# Side-chain replacements in a minibinder against a fibulin domain

The target is a fibulin C-terminal Ig-like domain-containing protein.

Target sequence: MQSWKTWKYASRARVERSDTVRCVKSCQPNDISCVLDPVHSISHTFISMPTFREFTRPEEIVFLRTMSPAHSSPHISSDIVFDILEGNVQNSFDILKRQEHGVIVGVVRQVKPLIGPLNMVLKLAMNYVTSGVVSHRNIVSVHIFVSEFWF

Starting binder sequence: DAYERAFERFREFHRLFDREIEGRFPDLSRAQRRIVREALHGNIAGLFRPEHPLSREEKEAILERLLEVIREELGAEDFELPEEFERFVE

Co-folded model of the target and the binder:
């Protein structure tokens, strides 16, 4: 808990790593449609946000990281492309790609003011791209509660 | 579906907690409000995850850690959560 406190408070939120799996696909060998579907994992996280009465700059709310060794080195041949698939009400959020200590990180930001109480679910994708083809996709559902409690 | 129910409980906790804090400490500074909000989010995230059920003792430990932050940061040594919060440890 103590090691998490510093990280959490600096970022406002955290997302479980894909290798700390909640639901990972397991295909029977002869299930061709399962094997060909690039979706590898589905995870969920909960966050809360205050109502920002003075919203003057984007707020970073979720950090999407991979712990795979294949994506932690600058010599990795594959890329990660982040998408917001569903739930982006009024285009209130975006995702930036950032590199931190040699690891690709998706930074989900609130870019428009939101007035609580409000709840929404952002369905995000981490797409691992090799030679222009998505080889794996991790789905992250971020359940967001915007509180009436304001700053 | 199980996540949707857990998220409802997460939201309910947040609403009740915010109401209790505003009622008890109506004059918090913006810095104090930020500290309380971040402590709440950082400590209760595991309370409602359906894939990792917690014992009553573990839930109470989470709430006690949150109370310690509130008491220290707001100078309220006697602060306790009302009885209506008991349903979140059951």
């Amino acid at each position: 808990m103590q090691s998490w406190k510093t990280w959490k408070y600096a970022s406002r939120a955290r997302v479980e790593r894909s290798d700390t799996v909640r639901c990972v696909k397991s295909c029977q060998p002869n299930d061709i449609s399962c094997v060909l579907d690039p979706v590898h994992s589905i995870s969920h996280t909960f966050i809360s946000m205050p109502t920002f009465r003075e919203f003057t700059r984007p707020e970073e709310i979720v950090f999407l990281r991979t712990m795979s060794p294949a994506h932690s080195s600058p010599h990795i041949s594959s890329d990660i492309v982040f998408d917001i698939l569903e739930g982006n009400v009024q285009n209130s959020f975006d995702i930036l790609k950032r590199q931190e200590h040699g690891v690709i990180v998706g930074v989900v930001r609130q870019v428009k003011p939101l007035i609580g109480p409000l709840n929404m679910v952002l369905k995000l994708a981490m797409n691992y791209v090799t030679s222009g083809v998505v080889s794996h996709r991790n789905i992250v559902s971020v359940h967001i509660f915007v509180s009436e409690f304001w700053f | 579906d199980a996540y949707e129910r857990a998220f409802e409980r997460f939201r309910e906790f947040h609403r009740l907690f915010d109401r209790e804090i505003e009622g008890r400490f109506p004059d918090l500074s913006r810095a104090q409000r930020r500290i309380v909000r971040e402590a709440l989010h950082g400590n209760i995230a595991g309370l409602f995850r359906p894939e990792h059920p917690l014992s009553r003792e573990e839930k109470e430990a989470i709430l006690e850690r949150l109370l310690e932050v509130i008491r220290e940061e707001l100078g309220a040594e006697d602060f306790e959560l009302p009885e209506e919060f008991e349903r979140f440890v059951e």

All structures here are modelled, so every effect on binding is a prediction rather than a measurement.

Step 1. With the binder replacements F7→M and R33→K, the design is predicted to bind worse. In the first helix, F7 lies against the target's F46, N119, H143, I144 and F145. Methionine keeps only N119 and F145 of these and adds L118, in a different binding pose. In the second helix, K33 gives up the arginine's contacts with target F149 and F151. A flexible chain may fill the first site less well than a flat ring, but either loss could matter. The starting sequence remains the working design.

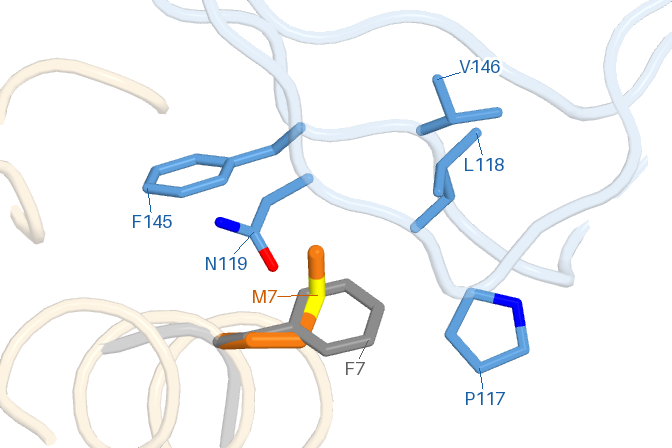
F7→M near target L118, N119 and F145, with the old side chain gray, the new one orange and target residues blue. These views use one predicted model apiece and draw its polar contacts as dashes; a bond that most other predictions lack is treated as absent in the text.

Step 2. A39→V in the second helix and H52→N in a loop leave the ranking about the same. Neither position holds a lasting contact with the target before or after, which probably explains the indifference. The pair is not kept.

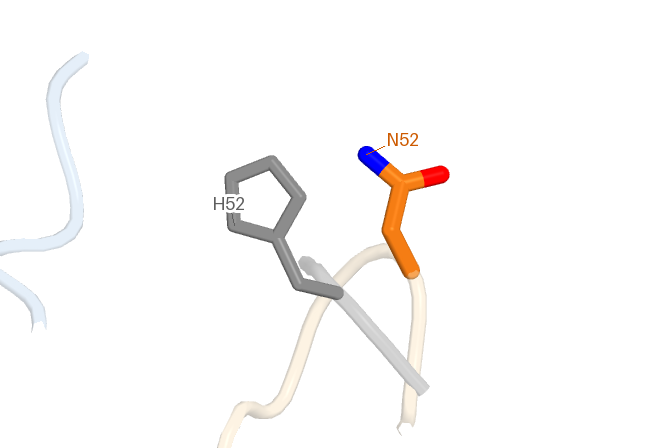
H52→N, with no target residue near enough to draw.

Step 3. The first-helix pair Y3→L and R11→H is predicted to be very harmful and is dropped. Y3 rests on target H44, and R11 on target N119 and F145. The variant cannot be placed reliably on the target, so its contacts cannot show which replacement is responsible.

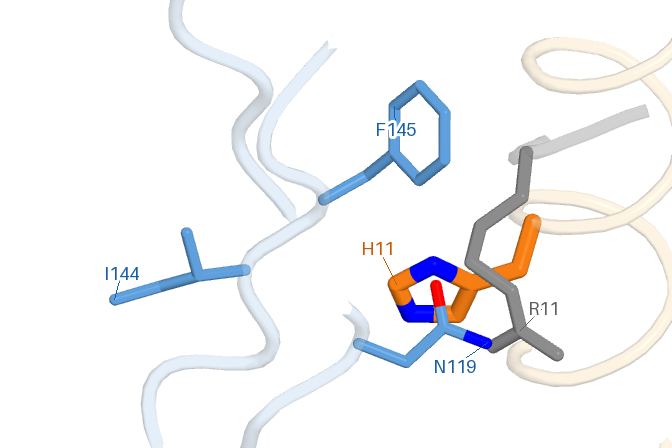
R11→H beside target N119, I144 and F145.

Step 4. A6→E with G42→N is predicted to be harmless, though no improvement, and the working design stands. Glutamate touches target F46 as alanine does, suggesting room for a longer side chain at this point on the first helix. Binder position 42 stays out of contact.

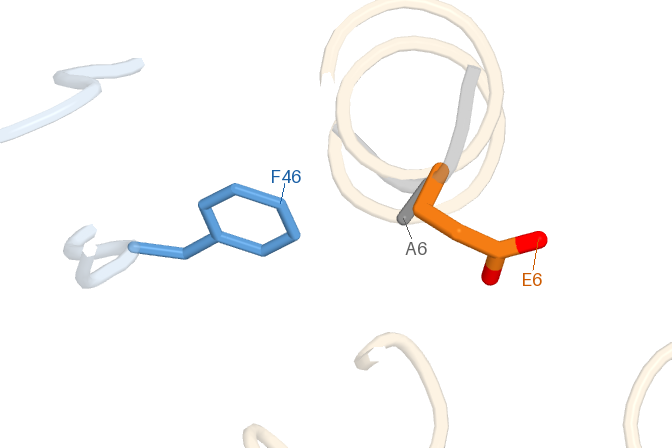
A6→E next to target F46.

Step 5. F7→Q and E38→R rank lower and are discarded. The binder settles differently, with Q7 hydrogen-bonding to target N119 and the backbone of L118 and V146, but leaving F46, H143 and I144. R38 forms a salt bridge with target E59. These polar gains apparently fail to make up for the ring's broad contact.

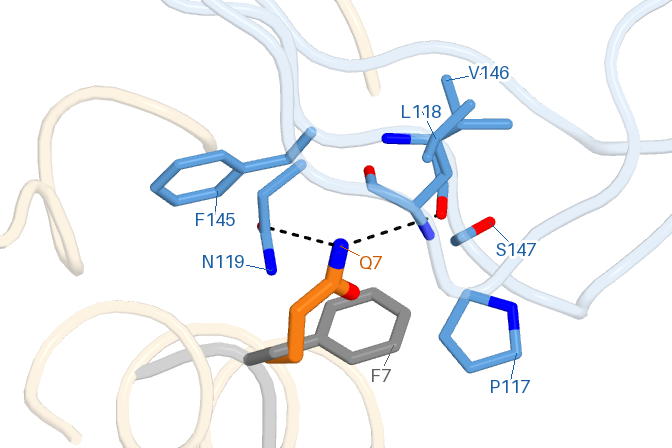
F7→Q among target P117, L118, N119, F145 and V146.

Step 6. Introducing R34→I and H41→W into the second helix gives a design predicted to bind far worse, and it is set aside. R34 touches target F151, though close to the like-charged R12. H41 hydrogen-bonds to the backbone of target F46 and contacts I47 and S48. Tryptophan may be too bulky there, but with no dependable model of the complex this is conjecture.

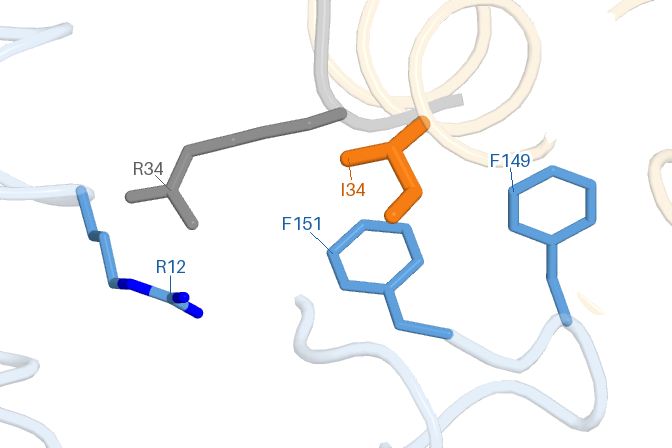
R34→I near target R12, F149 and F151, with the variant overlaid on the earlier pose.

Step 7. R11→V and R33→K rank far higher and enter the working design. Valine keeps the contact with target F145 and releases N119, while K33 leaves target F149 and F151 and only grazes W150. As the binder shifts, its R15 gains a salt bridge with target E148. A compact nonpolar side chain plausibly suits the F145 ring better than a long charged one. However, R33→K has appeared only with another replacement, here and in step 1, so the credit cannot be divided.

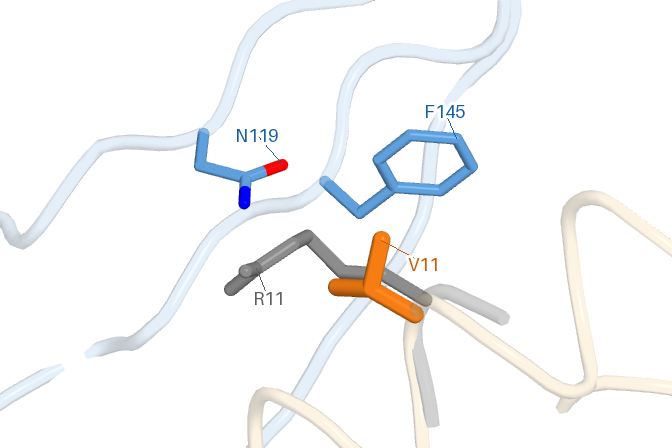
R11→V beside target N119 and F145.

Step 8. The first-helix replacements F7→E and D18→S are predicted to be strongly harmful and are not retained. E7 hydrogen-bonds to target H143 and still touches F46, but loses N119, I144 and F145. S18 contacts target F149 and F151, yet lacks the aspartate's hydrogen bond to S147. Placing a charge in a largely nonpolar site is probably costly, and the missing bond may add to the cost.

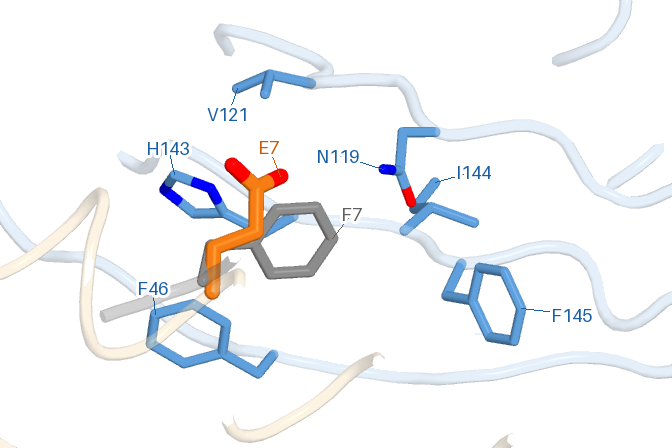
F7→E among target F46, N119, H143, I144 and F145.

Step 9. With E22→F and H41→N, the design is predicted to bind better, and both are carried forward. F22, in the first helix, reaches target F151 as well as F149, a natural match of aromatic rings. N41 trades a hydrogen bond to the backbone of target F46 for bonds to the backbone and side chain of S48, a role that suits a small amide. Binder R37 also gains a bond to S48, and binder R34 a salt bridge with target E59. Either replacement could underlie the gain.

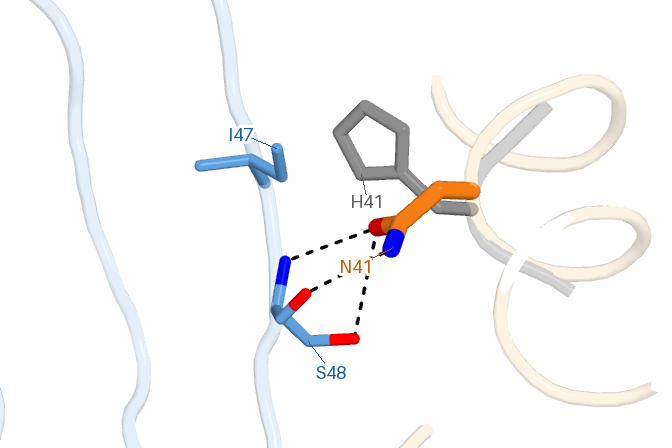
H41→N beside target I47 and S48.

Step 10. F7→Y with the loop replacement E51→D ranks lower, leaving the working design as it is. Tyrosine hydrogen-bonds to the backbone of target M120 and I144 but loses F145, while D51 preserves the contact with target V21. Binder R15 loses its salt bridge, and binder R37 its bond to target S48. Accommodating the added hydroxyl may pull the binder away from a better fit.

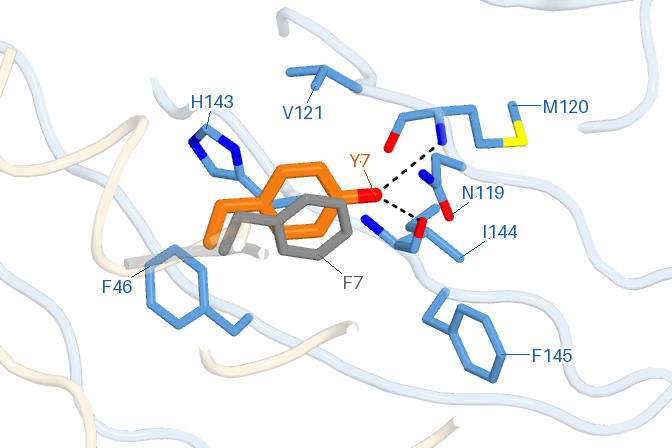
F7→Y among target F46, N119, M120, H143, I144 and F145.

Step 11. R15→V and R49→Q make little predicted difference and are not adopted. V15 still lies against target F145, whereas Q49, in a loop, only brushes target V21. The arginines' salt bridges to target E148 and D19 both disappear, which suggests that neither is essential.

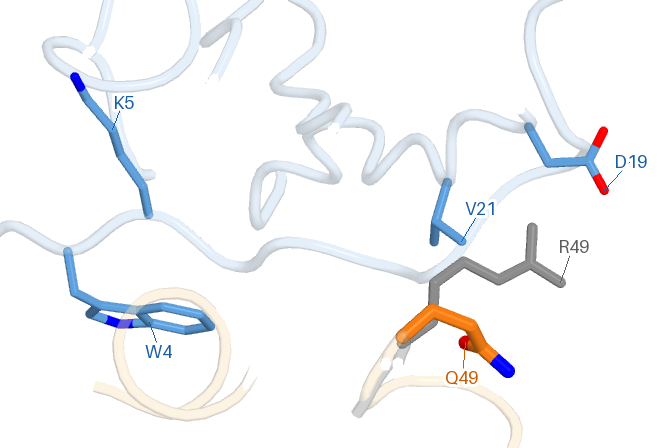
R49→Q near target D19 and V21.

Step 12. The ranking is essentially unmoved by G42→A and A45→T, both in the second helix. A42 just reaches target R17, and T45 rests on target S18 and F46. This modest extra contact brings no evident benefit, and the pair is left behind.

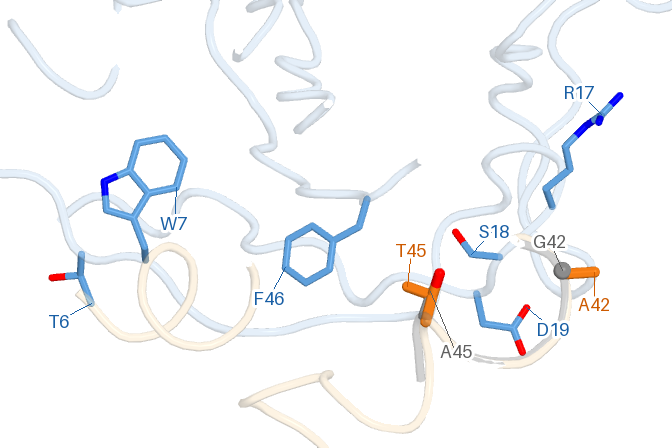
A45→T and G42→A near target R17, S18, D19 and F46.

Step 13. G46→N in the second helix and R65→Y in the third are predicted to be neutral and are not kept. The glycine's faint contact with target D19 is lost, and neither new side chain engages the target consistently.

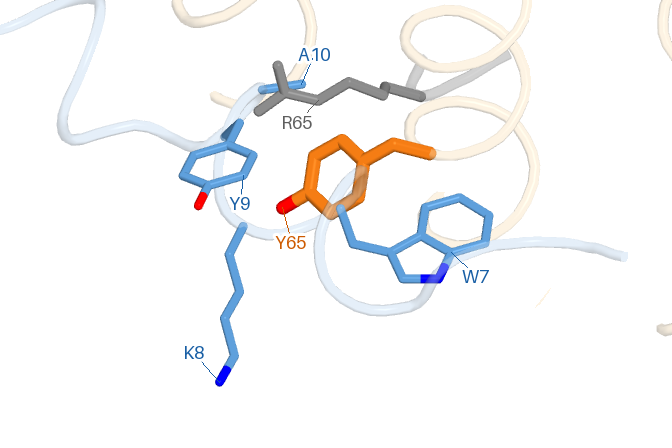
R65→Y with target W7, K8, Y9 and A10.

Step 14. A design carrying F7→V and N43→D is predicted to bind worse, and is discarded. Valine reaches only target H143, and position 43 remains out of contact. In the adjusted pose, binder A6 loses target F46, and binder F10 and H14 lose a contact and a hydrogen bond, respectively, with target S48. Valine seems too small to span the site.

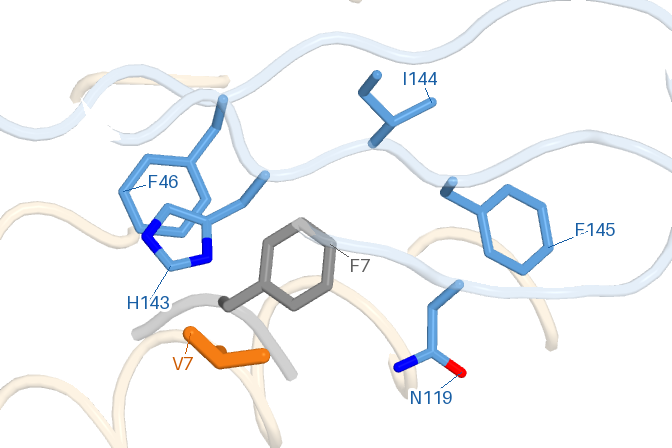
F7→V with target F46, N119, H143, I144 and F145.

Step 15. F7→I and I35→V also rank lower and are dropped. Isoleucine likewise touches only target H143, and the same neighbouring contacts vanish, while binder position 35 has no stable contact either way. The repetition suggests that this site needs the reach and shape of a ring as well as nonpolar character.

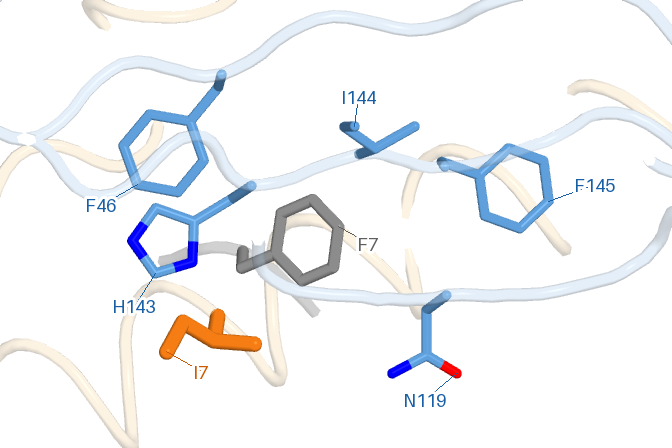
F7→I with target F46, N119, H143, I144 and F145.

Step 16. F10→W together with E38→A is predicted to be harmful, so the working design stays. In the first helix, W10 covers the same target residues as phenylalanine: F46, I47 and S48. A38 exchanges target R14 and E16 for V15, removing a close approach of like charges with E16. The contacts do not clearly explain the decline.

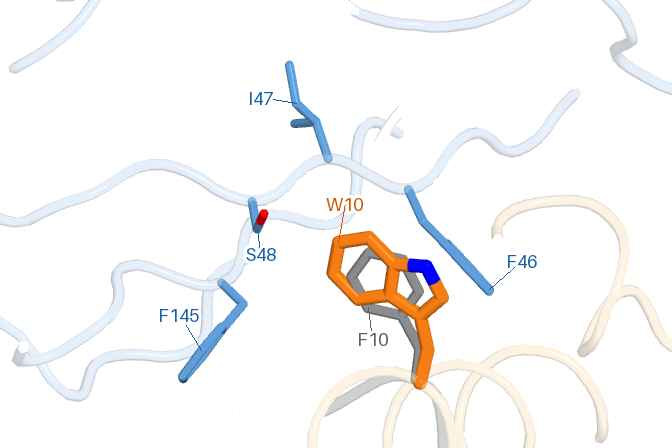
F10→W against target F46, I47 and S48.

Step 17. H14→N and R37→N are predicted to be helpful and join the working design. N14, in the first helix, keeps the hydrogen bond to target S48 and the contact with F145. N37, in the second, leaves target M49 and P50 but bonds to both the backbone and side chain of S48. Binder F7 gains target M120 and V121 and loses F145, which binder F10 now touches. The salt bridges to target E148 and E59 disappear. Short amides may let the helices seat more closely around S48, although neither is tested alone.

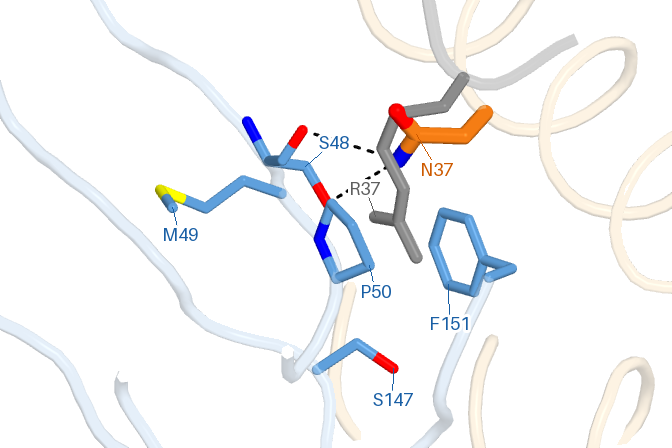
R37→N near target S48, M49, P50 and F151.

The best design overall is that of step 17, which carries R11→V, H14→N, E22→F, R33→K, R37→N and H41→N. It ranks far higher than the start, and its interface is modelled with confidence.

Final binder sequence: DAYERAFERFVEFNRLFDREIFGRFPDLSRAQKRIVNEALNGNIAGLFRPEHPLSREEKEAILERLLEVIREELGAEDFELPEEFERFVE

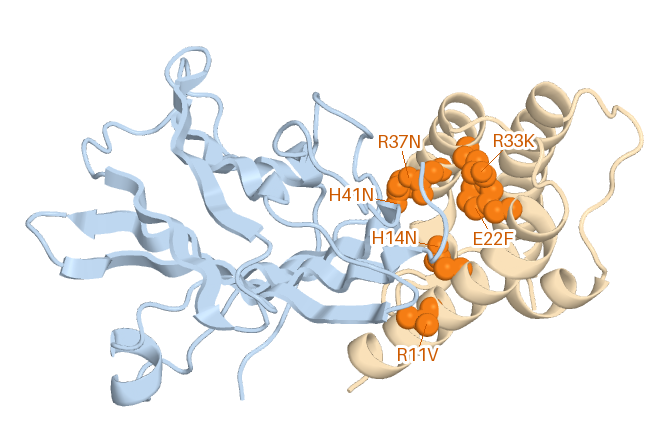
The final complex, with the target pale blue, the binder pale orange and side chains that differ from the start as orange spheres.

For this target, the predictions favor a binder that combines nonpolar cover of the strands with short polar side chains around target S48. Phenylalanine is preferred at binder position 7, against target N119, M120, V121, H143 and I144. Binder F10 and a compact V11 cover target F145, with F10 also spanning F46 to S48, while binder Y3 lies on target V21 and H44. Asparagines at binder positions 14, 37 and 41 all hydrogen-bond to S48. At the target's C-terminal end, binder D18 bonds to S147, and an aromatic residue at binder position 22 meets F149 and F151.

The predictions argue against smaller, flexible, polar or charged substitutes for binder F7, and even against tyrosine. Tryptophan at binder position 10 or 41, and the loss of Y3 or D18, also occur only in designs that rank lower. Because replacements come in pairs, these single cases are less certain than the repeated pattern at position 7. Salt bridges at the rim appear dispensable, and changes away from the interface offer little predicted gain.